Engineer: The target is a rhodanese domain-containing protein from Actinomycetes.

Target sequence: MPDIASVVAQARAGIVRVTADELAARLAAGAWVIDIRPVDRREAAGHIPGAVVVDRLVLEWRLDPTSAHRMRPGPALTDEVYVVCNEGYSSSLAARDLSALGFTRAGDLIDGFDGWRGAGLPVVAEPTRYVR

Starting minibinder: GDEEEDEAKKAEIKKLFKKAQVLEKKAEKKLGKKFKELREIFERLKKRVEAAMEDKDADLARTITNLKMMIMLLRAALQ

Analyst: All structures and binding outcomes here are computer predictions, not measurements.

Engineer: The first step makes R62Q and M69F in the binder's third helix. What happens?

Analyst: Predicted affinity falls, so the starting design remains the parent, the best design so far. Binder Arg62 hydrogen-bonds to the backbone of target Gly30 and Ala31 and rests on Trp32, while binder Met69 lies against target Ala24, Ala28 and Trp116. The variant has no reliable bound structure, and the two effects can't be separated.

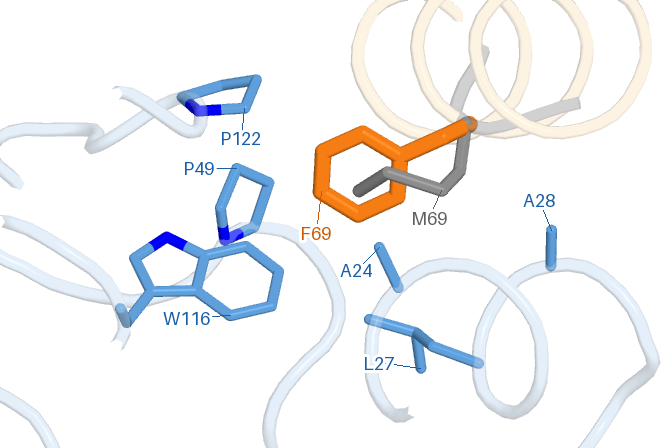
M69F near target Ala24, Ala28 and Trp116, with the old side chain gray, the new one orange and target residues blue. Each close-up shows one of several predicted models, with close polar atoms joined by dashes; the text counts only contacts that most of the models share.

Engineer: What about T65V, in the same helix?

Analyst: Predicted affinity rises sharply, and Val65 is carried forward. Both side chains sit against the target loop at Pro49 and Gly50. Valine replaces threonine's hydroxyl with a methyl, which probably suits this nonpolar spot better. Binder Met69 also gains target Leu27, while binder Asn66 loses its packing against target Ala28.

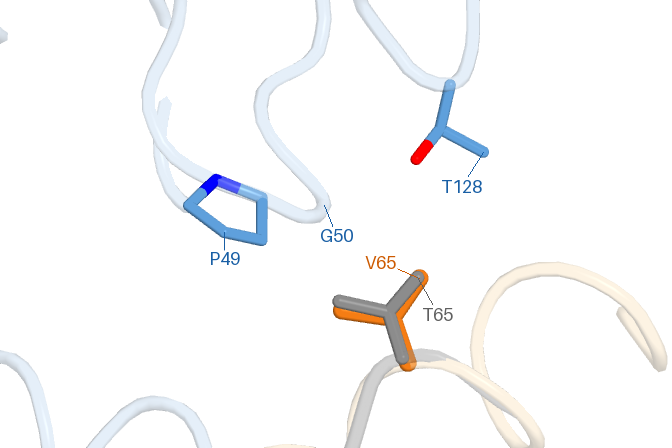
T65V beside target Pro49, Gly50 and Thr128.

Engineer: And A61V with R62K, also in helix 3?

Analyst: The pair is computed to be strongly unfavorable and is dropped. Val61 only grazes target Thr128, where alanine had no steady contact, and Lys62 keeps arginine's partners. However, binder Asn66 loses its hydrogen bond to the target's Leu27 backbone, and binder Met70 leaves target Ala28, suggesting that the helix sits less well.

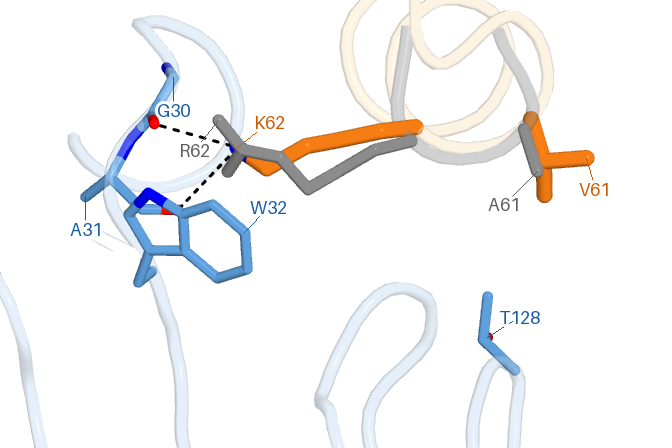
R62K and A61V with target Gly30, Ala31, Trp32 and Thr128.

Engineer: How do R62Q and M69F fare on the Val65 parent?

Analyst: Predicted affinity decreases steeply, so the parent stands. Again no dependable complex emerges. Glutamine is shorter than arginine and uncharged, so it may fail to bridge the target's Gly30 and Ala31 backbone and the Trp32 ring, though this step doesn't isolate it.

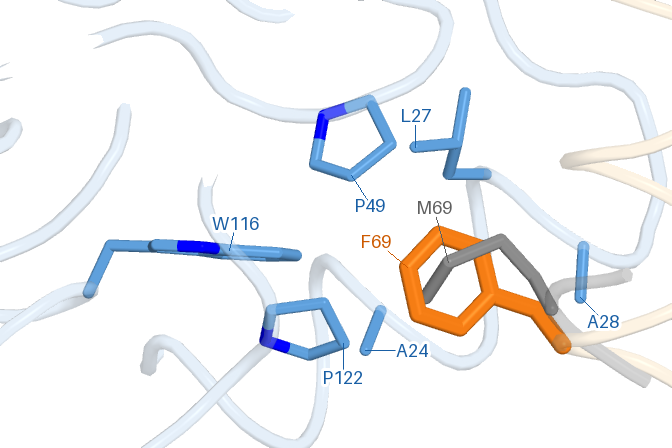
M69F among target Ala24, Leu27, Ala28, Pro49, Trp116 and Pro122.

Engineer: Suppose M69F comes with Q21E, in helix 1.

Analyst: That is predicted to be helpful, and both mutations join the parent. Binder position 21 has no steady target contact before or after. Phe69 keeps methionine's contacts with target Ala24, Leu27, Ala28, Pro49 and Trp116 and adds Pro122. The ring plausibly fills this hydrophobic pocket better, although Glu21 may contribute. This also points to R62Q as the likely problem in the earlier pairings.

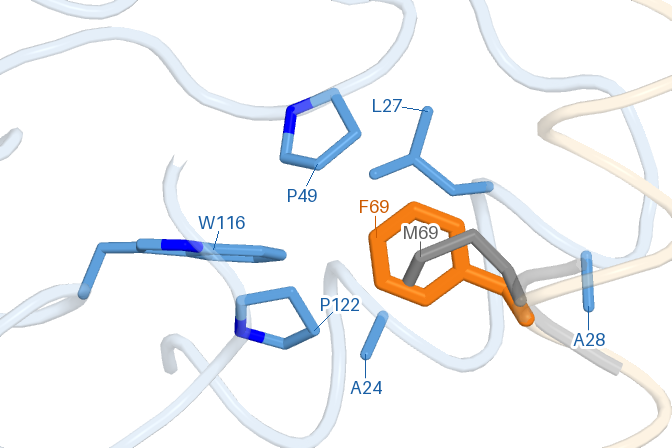
M69F with target Ala24, Leu27, Ala28, Pro49, Trp116 and Pro122.

Engineer: What do I41G, in helix 2, and R62E do?

Analyst: They are predicted to be very harmful, and neither is kept. The variant can't be placed with confidence. Glycine removes the side chain that covers target Ala28 and Ala29 and may loosen the helix. Glutamate can't donate hydrogen bonds to the target backbone as arginine can.

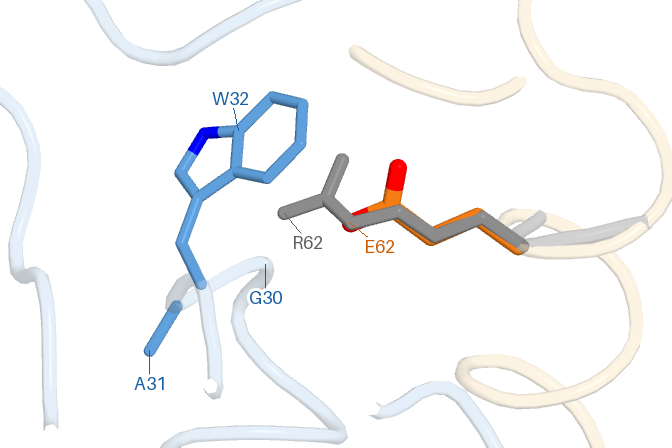
R62E laid onto the parent's pose, near target Gly30, Ala31 and Trp32.

Engineer: And I41G with L45R, one turn along helix 2?

Analyst: Predicted affinity falls a long way, leaving the parent unchanged. Binder Leu45 lightly touches target Ala28, which binder Ile41 also contacts. The new binding geometry is uncertain, but stripping one nonpolar side chain and putting a bulky charge beside it probably suits these target alanines poorly.

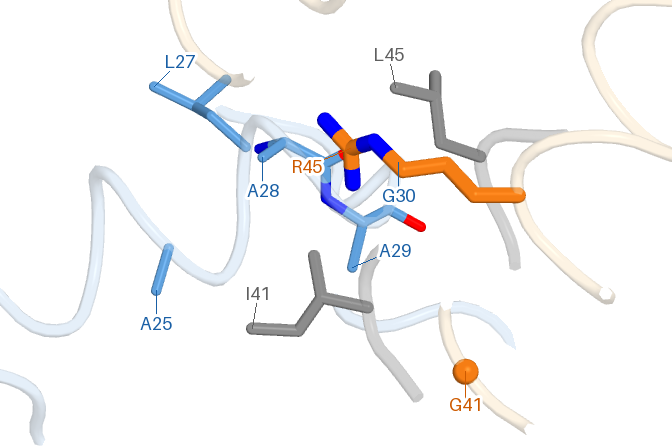
L45R and I41G overlaid on the parent's pose, by target Ala25, Ala28 and Ala29.

Engineer: How about R48N, in helix 2, with R62A?

Analyst: This is computed to be highly unfavorable and is discarded. In the parent, both arginines meet the target loop around Gly30. The shorter replacements presumably can't reach as far, and alanine has no side-chain hydrogen bonds to offer, but there is no trustworthy structure to confirm that.

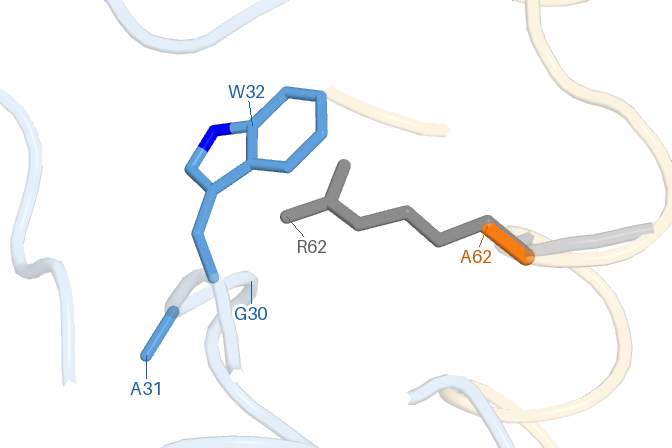
R62A placed on the parent's pose, with target Gly30, Ala31 and Trp32.

Engineer: What does R62Y do alone?

Analyst: Predicted affinity decreases greatly, so Arg62 stays. Changing this position alone is enough to leave the binder without a convincing placement. Tyrosine could in principle lie against target Trp32, but its rigid ring and single hydroxyl probably can't reproduce arginine's bonds to the target backbone.

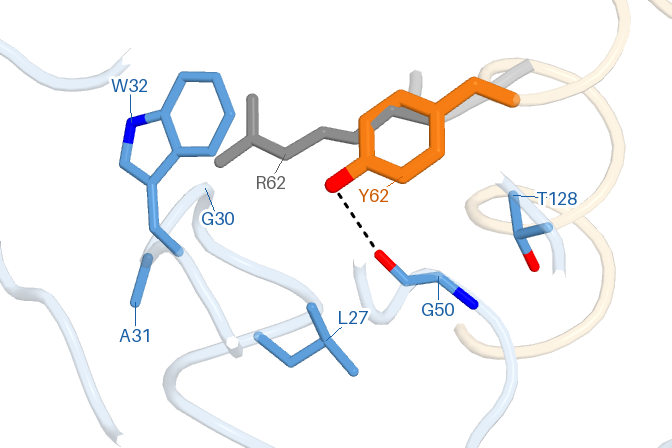
R62Y near target Gly30, Ala31 and Trp32.

Engineer: Take D57F, in the loop before helix 3, with V65K.

Analyst: Together they are predicted to be very harmful, and the parent is retained. Binder Asp57 has no steady partner, whereas Val65 sits on target Pro49 and Gly50. Pushing a long, charged lysine into that spot is a plausible cause, but the complex is unresolved and the loop mutation may matter too.

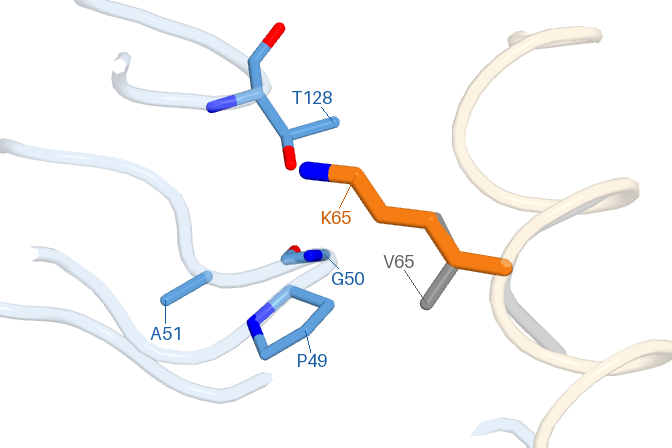
V65K superimposed on the parent's pose, beside target Pro49, Gly50, Ala51 and Thr128.

Engineer: What comes of A61L and F69V?

Analyst: Predicted affinity falls heavily, so both are dropped. Of the target pocket around binder Phe69, valine reaches only Ala28. Leu61 loses alanine's faint touch on target Thr128, and binder Ile41 loses target Ala28. An underfilled pocket seems the likeliest explanation, though F69V isn't tested alone.

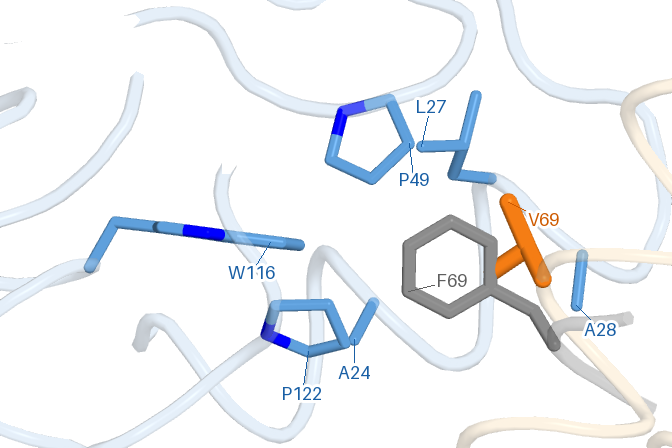
F69V among target Ala24, Leu27, Ala28, Pro49, Trp116 and Pro122.

Engineer: And I41V by itself?

Analyst: It is computed to be strongly unfavorable, and Ile41 remains. Valine contacts target Ala28 and Ala29 just as isoleucine does, so the contacts don't explain the loss. Isoleucine's extra carbon may give a closer fit.

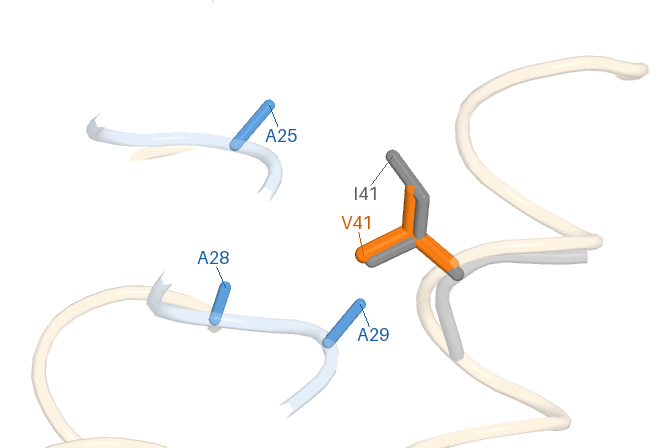
I41V beside target Ala25, Ala28 and Ala29.

Engineer: What about R44E and R48K, both in helix 2?

Analyst: Predicted affinity increases, making this the new parent. Binder Arg44 forms a salt bridge with target Glu80 but lies near the target's positive Arg26 and Arg105. Glu44 instead pairs with Arg26 and rests on target Ala29, at the price of sitting near Glu80. That trade may suit the local charges better. Lys48 keeps arginine's contact with target Gly30, and its share of the gain is unknown.

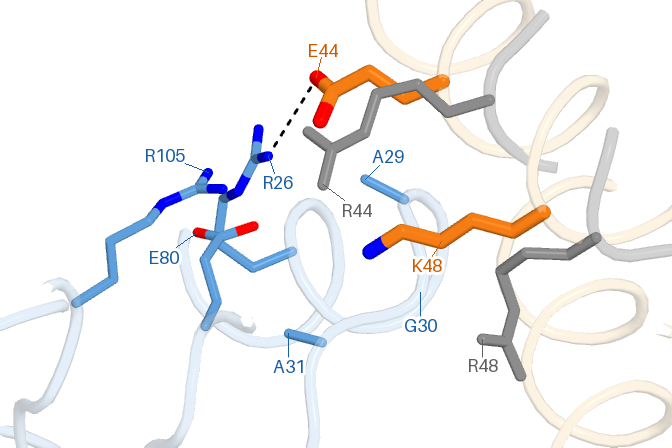
R44E and R48K with target Arg26, Ala29, Gly30, Glu80 and Arg105.

Engineer: How do E28K, in helix 1, and L67I, in helix 3, turn out?

Analyst: They are computed to be favorable, and both are carried forward. Neither position has a steady target contact before or after, so the effect is presumably indirect. Binder Lys48 exchanges its contact with target Gly30 for a salt bridge to Asp79, which may help, but the contacts don't show why it shifts.

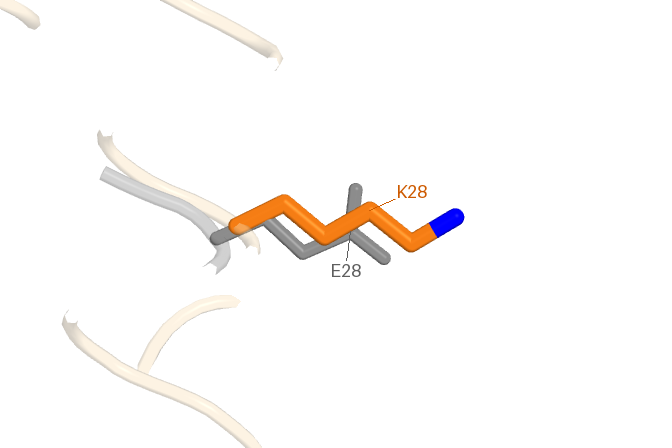
E28K on the binder, with no target residue close enough to draw.

Engineer: What is the effect of K48A with A61E?

Analyst: Predicted affinity decreases sharply, and the parent holds. Alanine can't keep the salt bridge to target Asp79, and Glu61 puts a charge where a small side chain just brushes target Thr128. Either could be responsible, and the variant gives no reliable complex to inspect.

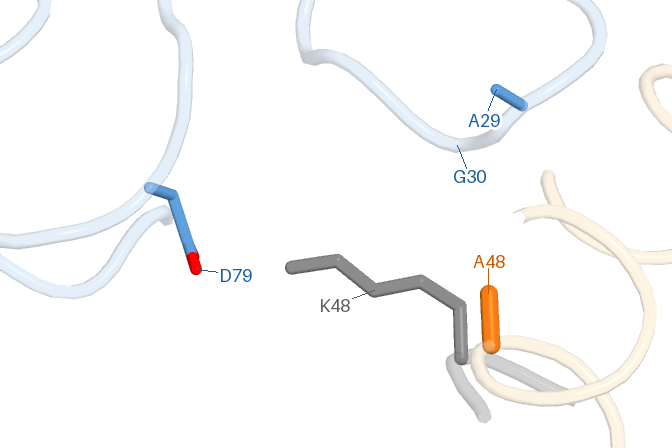
K48A near target Ala29, Gly30 and Asp79.

Engineer: And K48E with D57G?

Analyst: That combination is predicted to be severely harmful and isn't kept. Its placement is uncertain, but Glu48 would face target Asp79 with a like charge, probably turning attraction into repulsion. Binder Asp57 only skims target Pro73, though glycine there could make the binder's loop floppier.

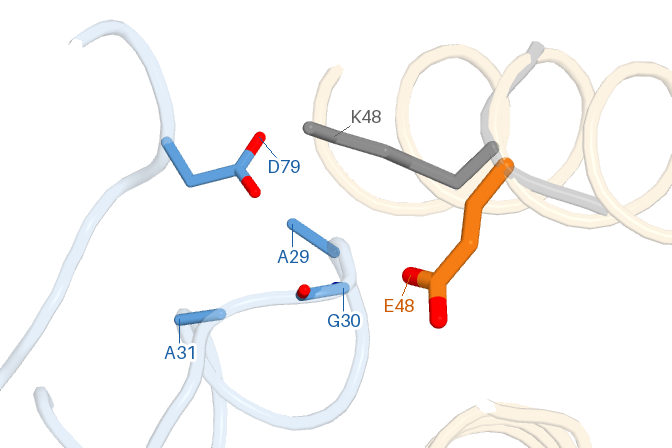
K48E laid onto the parent's pose, near target Gly30 and Asp79.

Engineer: What happens with E44Q and R62E?

Analyst: Predicted affinity falls steeply, so neither is adopted. No confident binding arrangement appears. Neutral Gln44 would give up the salt bridge to target Arg26, and Glu62 would likely forfeit the bonds to the target's Gly30 and Ala31 backbone.

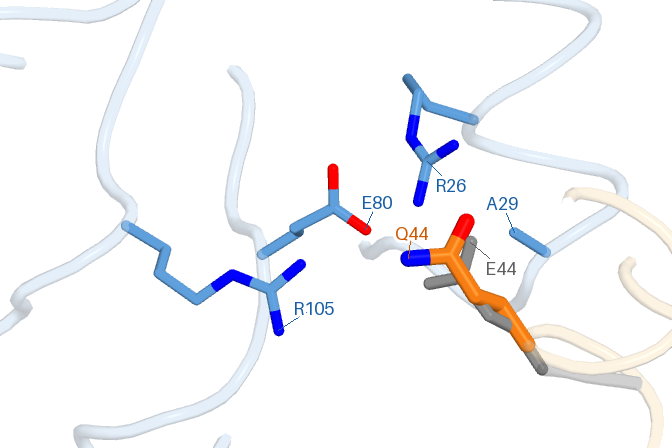
E44Q overlaid on the parent's pose, with target Arg26, Ala29, Glu80 and Arg105.

Engineer: How about I41L with D57L?

Analyst: The pair is computed to be unfavorable, and the parent stays. Leu41 keeps target Ala29 but trades Ala28 for Ala25. Leu57 grazes target Pro73 as aspartate does, while binder Asp59 loses its contact there. Binder Phe69 picks up target Pro122, which it doesn't contact in this parent. The altered fit at position 41 or in the loop may outweigh that gain.

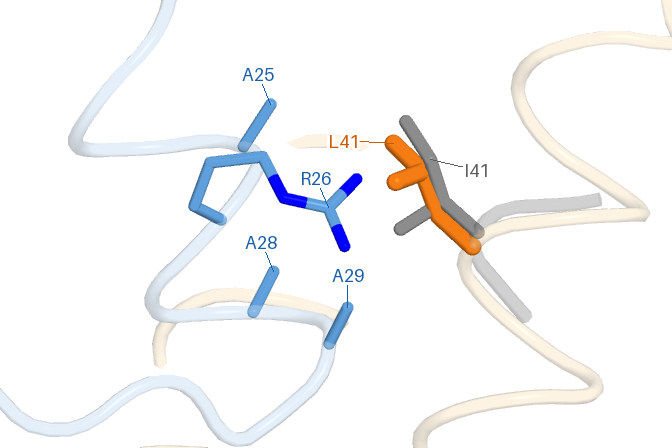
I41L beside target Ala25, Arg26, Ala28 and Ala29.

Engineer: Which design is best overall?

Analyst: The one carrying Q21E, E28K, R44E, R48K, T65V, L67I and M69F. Its predicted affinity is far above the start's, and its interface is modelled with confidence.

Final sequence: GDEEEDEAKKAEIKKLFKKAEVLEKKAKKKLGKKFKELREIFEELKKKVEAAMEDKDADLARTIVNIKFMIMLLRAALQ

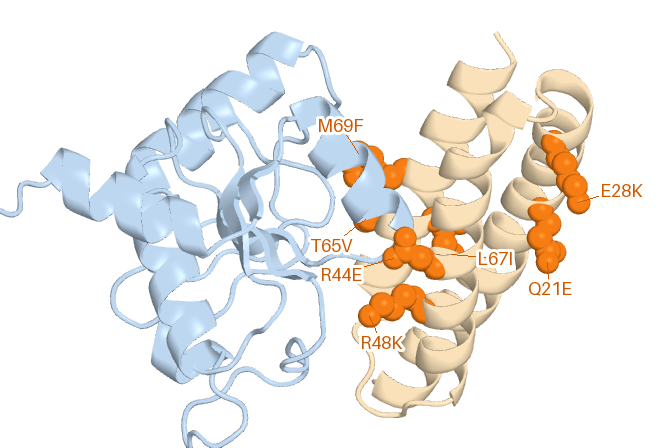
The final complex, with the target pale blue, the binder pale orange and side chains that differ from the start as orange spheres.

Engineer: So what does this target want from a binder?

Analyst: The predictions favor close nonpolar packing with well-placed polar anchors. On binder helix 3, that means Arg62 bonding to the target's Gly30 and Ala31 backbone beside Trp32, valine rather than threonine at 65 against target Pro49 and Gly50, and a large hydrophobic residue such as Phe69 in the pocket by target Trp116.

On helix 2, they favor Ile41 over target Ala28 and Ala29, and matched charges, with Glu44 facing target Arg26 and Lys48 facing target Asp79. The preferences at 44, 48 and 69 rest on paired mutations. Binder Asp59 pairs with target Arg129, binder Asn66 bonds to the target's Leu27 backbone, and binder Met70, Met72 and Leu73 add packing, though no step varies them.

The predictions argue against replacing Arg62 or shortening Ile41, even to valine. Less directly, they disfavor a small residue at 69, a positive charge at 45 or 65, and losing the positive charge at 48.